The target was the flagellar protein FliT from Seleniivibrio.

Target sequence: MITVSNILIRKQSCMSQSDFDVLFKQSYEAAKDLITREFDDSFLEKYQNYSFYIDQLVEFLDSVPEKSEHIISQTKNLLAEHKKVLNRLENEKTEIGKKISDKICNEHIRQKYTAKSIQSALLNKKI

Starting binder sequence: MLRRIIRTKKDRKVFLKFLAFFEVGSLSDEELLEVFDEESIEILERIKRALAENSEGSPFLRRQVRKLKVFLDFYRRRLARRASS

Computed backbone of the complex, before any changes:
Amino acid sequence: MITVSNILIRKQSCMSQSDFDVLFKQSYEAAKDLITREFDDSFLEKYQNYSFYIDQLVEFLDSVPEKSEHIISQTKNLLAEHKKVLNRLENEKTEIGKKISDKICNEHIRQKYTAKSIQSALLNKKI
Amino acid sequence: MLRRIIRTKKDRKVFLKFLAFFEVGSLSDEELLEVFDEESIEILERIKRALAENSEGSPFLRRQVRKLKVFLDFYRRRLARRASS
């Protein structure tokens, strides 16, 4: 029986240019949805899906030594939308918790980490 | 899906709160202890274990486990500091 194992192996080797366009479209549309969606169970499921698309996109970008102008331009557009998703989450934090007497500098390390992964993938380009 | 791993609506609501606070924001001692009571922390510990058990082949899940570990270690330190003061 050809199994889940064979499917997983095939997924690990997904590397075509048309795959970028699909991953980009999925990521971009998912980001736009997250910006406006209700902050409930549906947001969590959509955020997981979004994160999964971003992970695949980053993996693709890391696997390609030369990135076309198209890929670079679209990835920059996605990064801008990702920052809006993060701003949306910041607004939800503010709405939930208001009592602030100190600043704790566990600061946006996680925001920067996700954005840094995308930026690092962009920097991995050939001459 | 996360629904299979974080099985109850209550647990998922606590995880959403964690996502909003840890993924993108800063925390103060007052926010930490006011927003997350002991029940919430027990839920997040349970979530961390469940995610870890299912994290094979999932960078997303491994990241959530790492974030939860950092958060819970930080919470325990702040709680211990308050108890000693």

All structures and outcomes below came from computation and remain predictions that no measurement has verified.

## Mutant 1

Predicted affinity was lower for p.Val24Thr + p.Pro59Leu than for the starting binder, which remained the template. The binder's loop residue Val24 had rested against target Leu86, Leu89 and Glu90, whereas Pro59 only grazed target Asp55. The mutant could not be placed reliably, but threonine's hydroxyl may have suited the leucines less well than valine's methyl.

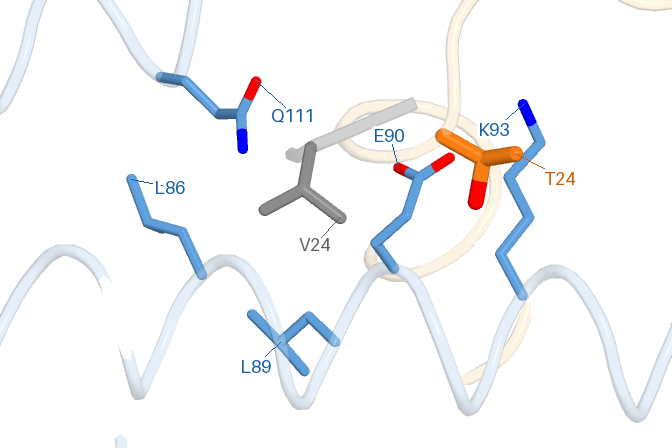
p.Val24Thr overlaid on the template's pose near target Leu86, Leu89 and Glu90, with the old side chain gray, the new one orange and target residues blue. In every panel, a dashed line is a polar contact in that particular model; the description keeps to bonds found in a majority of the models.

## Mutant 2

With p.Leu19Ile + p.Glu34Ser + p.Arg66Ile, the modelled interaction became much weaker. Of these binder residues, only Leu19 in helix 1 had made steady contact, against target Tyr47. Isoleucine branches closer to the backbone and might have fitted that ring poorly, although no dependable pose emerged to show it.

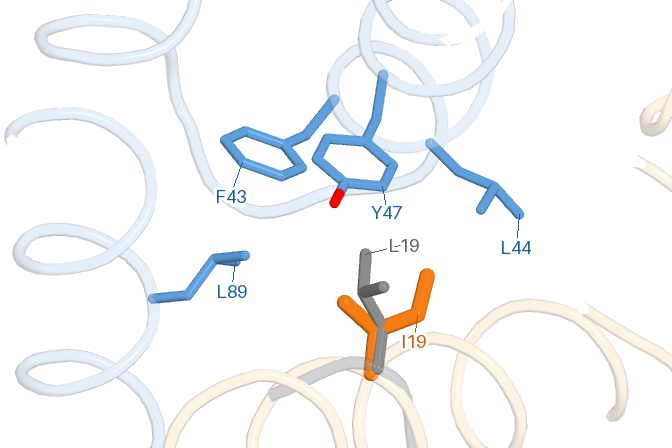
p.Leu19Ile overlaid on the template's pose near target Phe43, Leu44 and Tyr47.

## Mutant 3

The combination p.Phe21Leu + p.Phe22Tyr + p.Ser28Gln was expected to be a weaker binder. Binder Phe21 had lain against target Lys93 and Ile96, while Phe22 and Ser28 had no lasting partners. The new arrangement was uncertain, but leucine plausibly covered less of that greasy surface than the ring had.

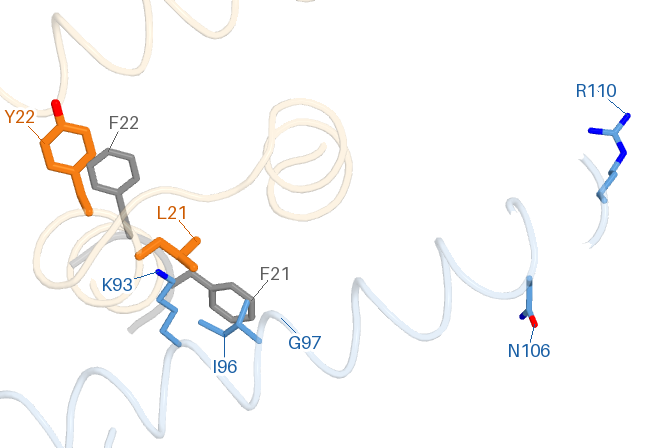
p.Phe21Leu and p.Phe22Tyr, with target residues including Lys93 and Ile96.

## Mutant 4

For p.Glu23Ser + p.Ser26Trp + p.Leu61Asn, predicted affinity was far lower. Binder Glu23 had hydrogen-bonded to target Tyr47 and leaned on Leu89, Ser26 had bonded to target Lys93 through the backbone, and Leu61 had brushed target Gln48. No reliable complex was obtained. Serine may have been too short to reach Tyr47, or tryptophan too bulky for the loop.

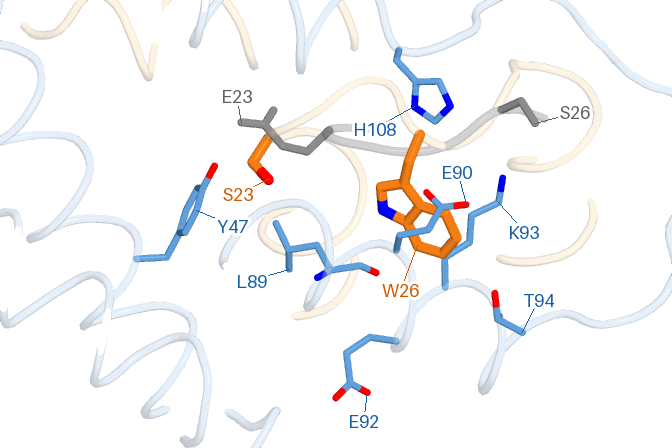
p.Ser26Trp and p.Glu23Ser overlaid on the template's pose near target Tyr47, Leu89 and Lys93.

## Mutant 5

The modelled interaction grew stronger with p.Ser26Asp + p.Leu61Phe, which became the template. Binder Asp26 kept the backbone hydrogen bond to target Lys93, and Phe61 touched target Gln48 as lightly as leucine had. Binder Glu23 even lost its packing against Tyr47, so the contacts did not explain the gain. A negative charge near Lys93 may have helped.

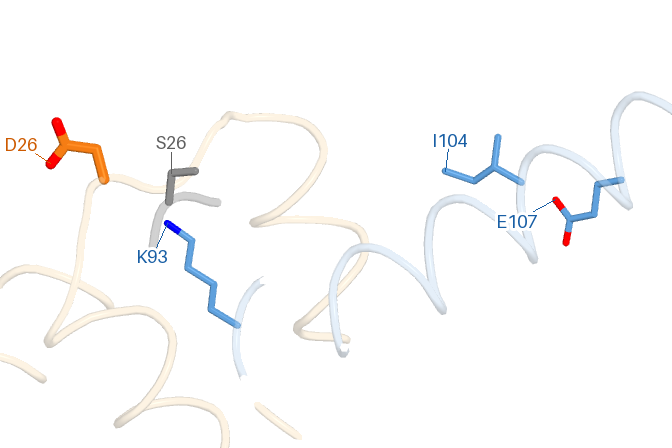
p.Ser26Asp with target Lys93, Ile104 and Glu107.

## Mutant 6

Introducing p.Ala20Leu + p.Val24Gly + p.Phe61Leu made the modelled interaction much weaker. Binder Ala20 had sat against target Phe39, and Val24 against Leu89, Glu90 and Lys93. Leucine at binder position 61 had allowed a defined pose in the starting design, so the absence of one here pointed more to crowding at position 20 or the missing side chain at 24.

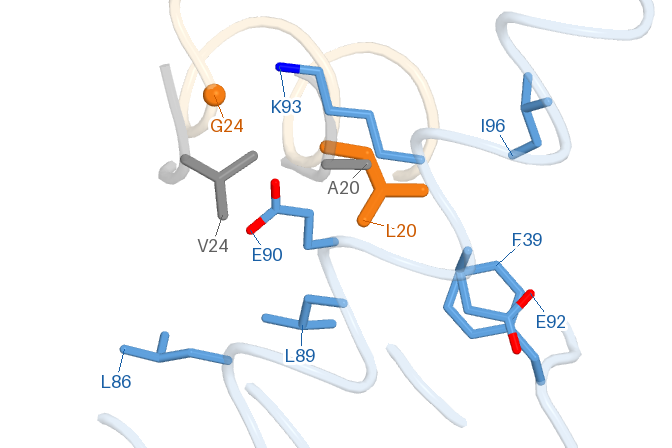
p.Ala20Leu and p.Val24Gly with target Phe39, Leu89, Glu90 and Lys93.

## Mutant 7

The mutant p.Arg12Lys + p.Leu27Asn + p.Asp73Glu was expected to be a much stronger binder and was carried forward. In the binder's loop, Asn27 formed a hydrogen bond to target Lys93, where leucine had made no steady contact. Lys12 still lay against target Asp41 and Leu44 but lacked arginine's salt bridge, and Glu73 had no steady partner. Elsewhere, binder Glu23 regained its packing on Tyr47, while Ala20 lost contact with Phe39 and Val24 with Lys93. The new hydrogen bond was a plausible source of the gain, though it was not tested alone.

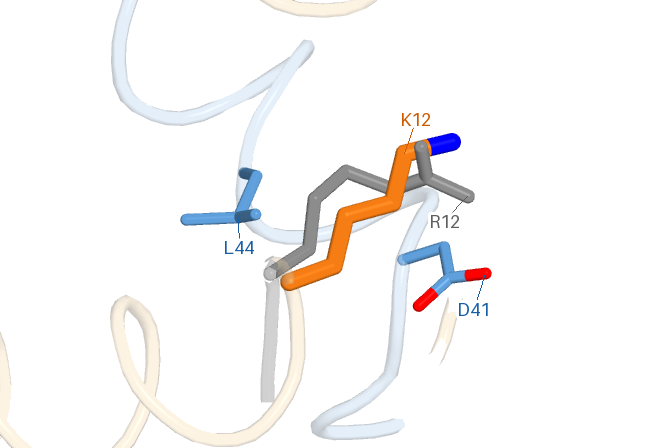
p.Arg12Lys beside target Asp41 and Leu44, with the previous binder overlaid on the new pose.

## Mutant 8

Predicted affinity fell sharply with p.Phe15Leu + p.Pro59His + p.Arg63Ser. Binder Phe15 had packed against target Leu44. In helix 4, Pro59 had skimmed target Asp55, and Arg63 had formed a salt bridge with it and a hydrogen bond to Ser51. Serine lacks arginine's reach and charge, which may explain why no convincing pose remained.

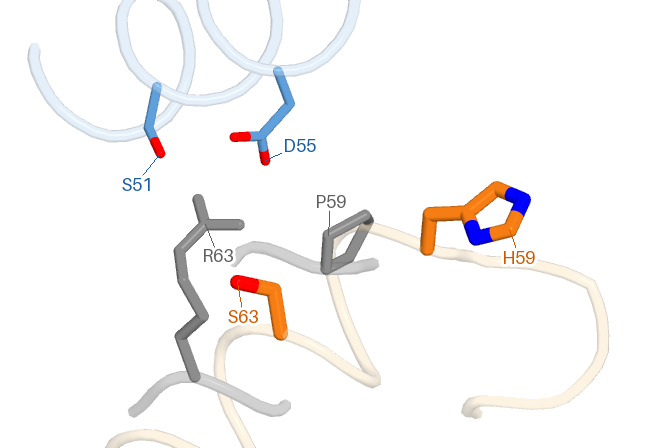
p.Arg63Ser and p.Pro59His with target Ser51 and Asp55.

## Mutant 9

Predicted affinity was higher for p.Asp26Asn + p.Ser58Asn + p.Val70Lys, making it the new template. Binder Asn26 retained the backbone bond to target Lys93, which evidently did not require a negative side chain, and neighbouring Gly25 added another. Asn58 came into slight contact with target Gln48, Lys70 found no steady partner, and Val24 lost contact with target Leu86. A better-seated loop around Lys93 may have contributed.

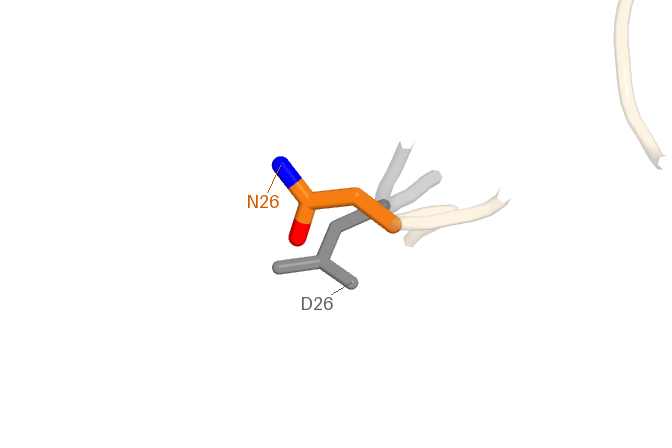
p.Asp26Asn, with no target residue close enough to be drawn.

## Mutant 10

A much weaker interaction was modelled for p.Leu2Tyr + p.Ala20Asp + p.Asn58Gln. Binder Leu2 had rested on target Leu44 and Gln48, Asn58 had grazed Gln48, and Ala20 had nestled among target Phe39, Glu92 and Lys93. The pose was unresolved, but aspartate at position 20 would probably have pressed a charge against an aromatic ring and another acid.

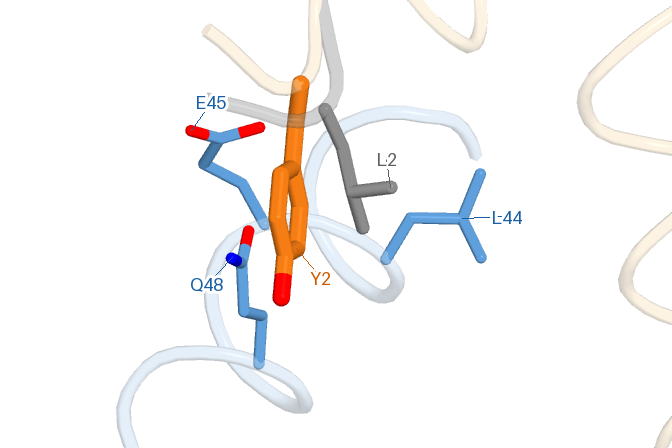
p.Leu2Tyr overlaid on the template's pose near target Leu44, Glu45 and Gln48.

## Mutant 11

The pair p.Phe15Leu + p.Val35Leu was expected to be a weaker binder. Binder Leu15 still met target Leu44. In helix 2, Leu35 packed against target Ile100, where valine had only brushed Ile96 and Ile100, and binder Leu19 gained contact with target Leu89. These contacts did not account for the decline, though the smaller residue at 15 may have buried less surface. Because Leu15 permitted a defined pose here, its loss in mutant 8 more likely involved position 59 or 63.

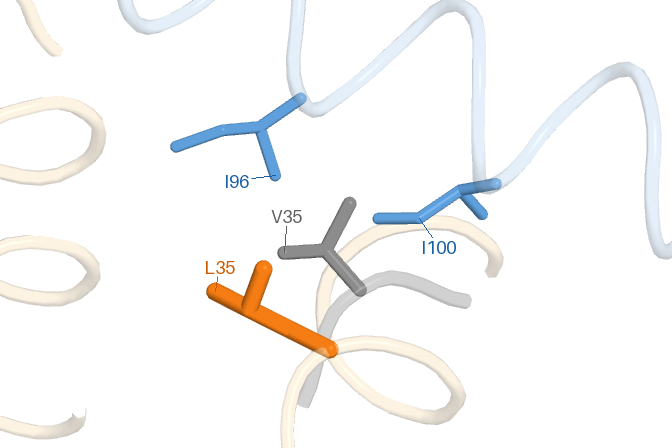
p.Val35Leu with target Ile96 and Ile100.

## Mutant 12

With p.Ala20Lys + p.Glu23Arg + p.Glu34Ile, predicted affinity was far lower. Binder Ala20 and Glu23 had faced target Lys93 and Tyr47 respectively, and Glu34 had lain against target Ile104. No trustworthy pose resulted. Long positive side chains might have crowded the site, repelled Lys93 and disrupted the hydrogen bond to Tyr47.

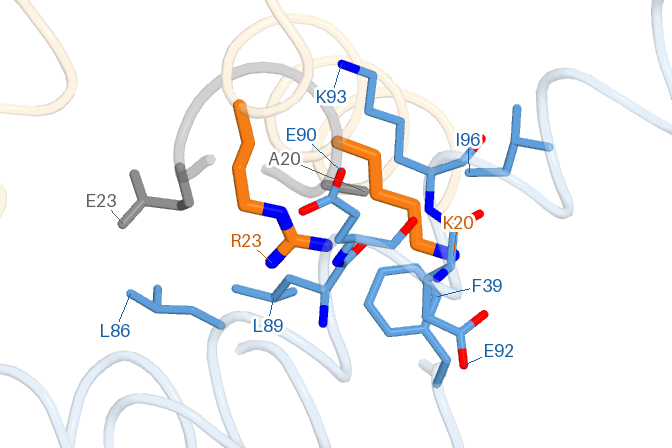
p.Glu23Arg and p.Ala20Lys overlaid on the template's pose near target Phe39, Leu89, Glu92 and Lys93.

## Mutant 13

The replacements p.Leu16Phe + p.Phe60Leu greatly weakened the modelled interaction. Binder Leu16 had fitted among target Phe39, Asp40, Phe43 and Leu44, and Phe60 had covered target Tyr47, Gln48 and Ser51. Both sites stayed hydrophobic, yet the binder's placement became uncertain, suggesting that shape mattered: a ring may have overfilled the first site, or leucine underfilled the second.

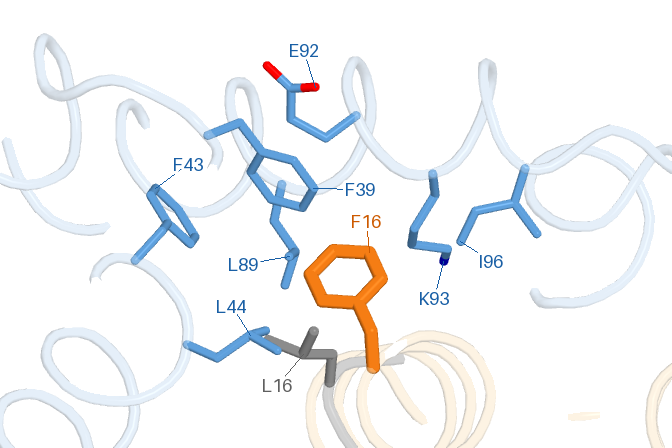
p.Leu16Phe with target Phe39, Phe43 and Leu44.

## Mutant 14

The mutant p.Leu2Glu + p.Lys17Asp + p.Ala20Met was expected to be a far weaker binder, and its pose was undetermined. Acids replaced binder Leu2 and Lys17, whose hydrocarbon portions had contacted target Leu44 and Ile96 respectively. Methionine, like every replacement tried at position 20, was larger than alanine, consistent with limited room beside target Phe39.

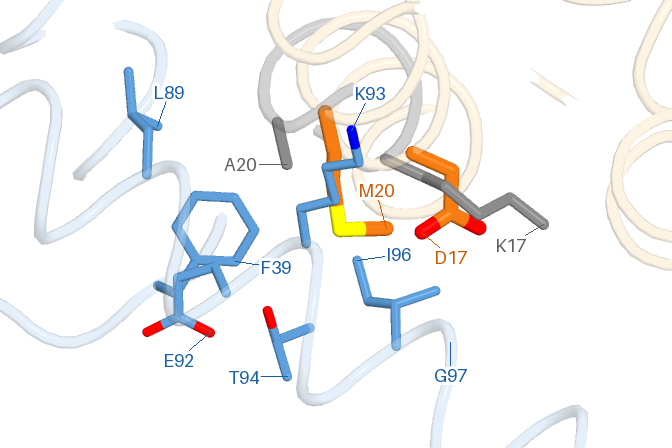
p.Ala20Met and p.Lys17Asp overlaid on the template's pose near target Phe39, Lys93 and Ile96.

## Mutant 15

For p.Leu2Glu + p.Val24Tyr + p.Asn27Ser, the modelled interaction was much weaker. Binder Leu2 had contacted target Leu44 and Gln48, Val24 had met Leu89 and Glu90, and Asn27 had bonded to Lys93. Without a credible pose the cause stayed open: glutamate may have been too polar, tyrosine too large or serine too short.

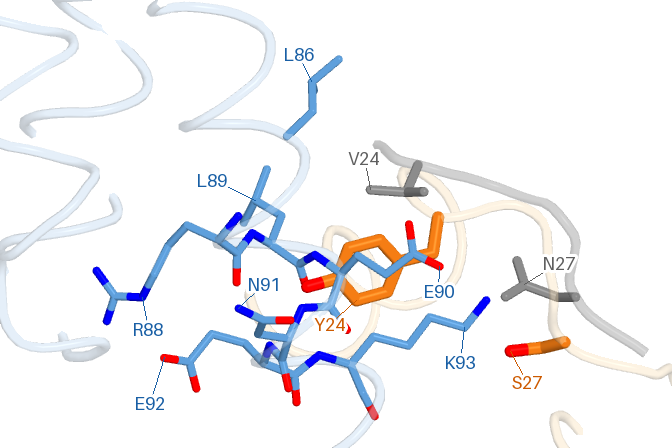
p.Val24Tyr and p.Asn27Ser overlaid on the template's pose near target Leu89, Glu90 and Lys93.

## Mutant 16

Predicted affinity dropped steeply with p.Lys17Asp + p.Phe21Leu + p.Phe60Gln. Binder Lys17 and Phe21 had shared target Ile96, and Phe60 had lain against target Tyr47. The complex could not be modelled with confidence, but shortening the lysine and removing both rings probably reduced nonpolar packing at both sites.

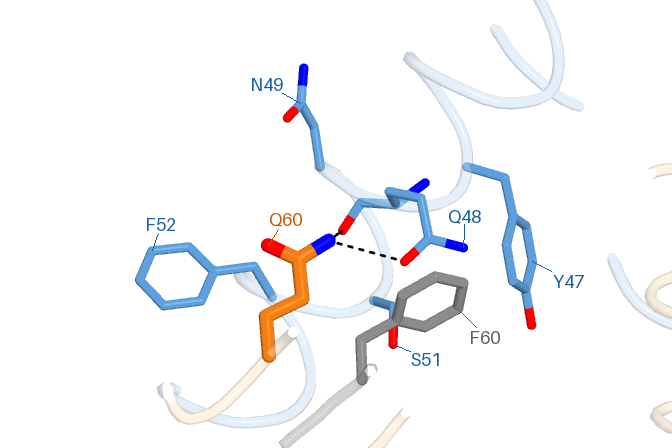
p.Phe60Gln with target Tyr47, Gln48 and Ser51.

## The final design

Mutant 9 was the best design overall, with a confidently modelled interface and far higher predicted affinity than the start. It carried p.Arg12Lys + p.Ser26Asn + p.Leu27Asn + p.Ser58Asn + p.Leu61Phe + p.Val70Lys + p.Asp73Glu. In its final model, binder Lys12 did form a salt bridge with target Asp41, and Phe61 packed against target Gln48.

Final binder sequence: MLRRIIRTKKDKKVFLKFLAFFEVGNNSDEELLEVFDEESIEILERIKRALAENSEGNPFFRRQVRKLKKFLEFYRRRLARRASS

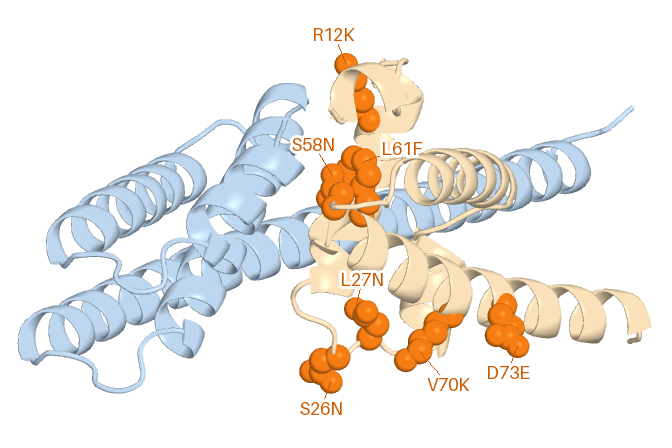
The final complex, with the target pale blue, the binder pale orange and side chains that differ from the start as orange spheres.

## What the predictions favored

Since replacements were always combined, preferences at single positions remained inferences. The predictions favored a hydrophobic face on binder helix 1: Phe15, Leu16 and Leu19 against target Phe39, Phe43, Leu44 and Tyr47, a small Ala20, and Phe21 with the stem of Lys17 against target Ile96. Binder Leu2 added cover on target Leu44, compact Val24 on Leu89 and aromatic Phe60 on Tyr47.

Around this core, they favored positive binder residues at 12 and 63 facing target Asp41 and Asp55, Glu23 bonding to target Tyr47, and a loop at 25–27 offering hydrogen bonds to target Lys93, with asparagine at 26 and 27. They argued against enlarging Ala20, resizing Leu16 or Val24, removing the rings at 15, 21 or 60, placing acids at 2 or 17, and giving up Glu23 or Arg63.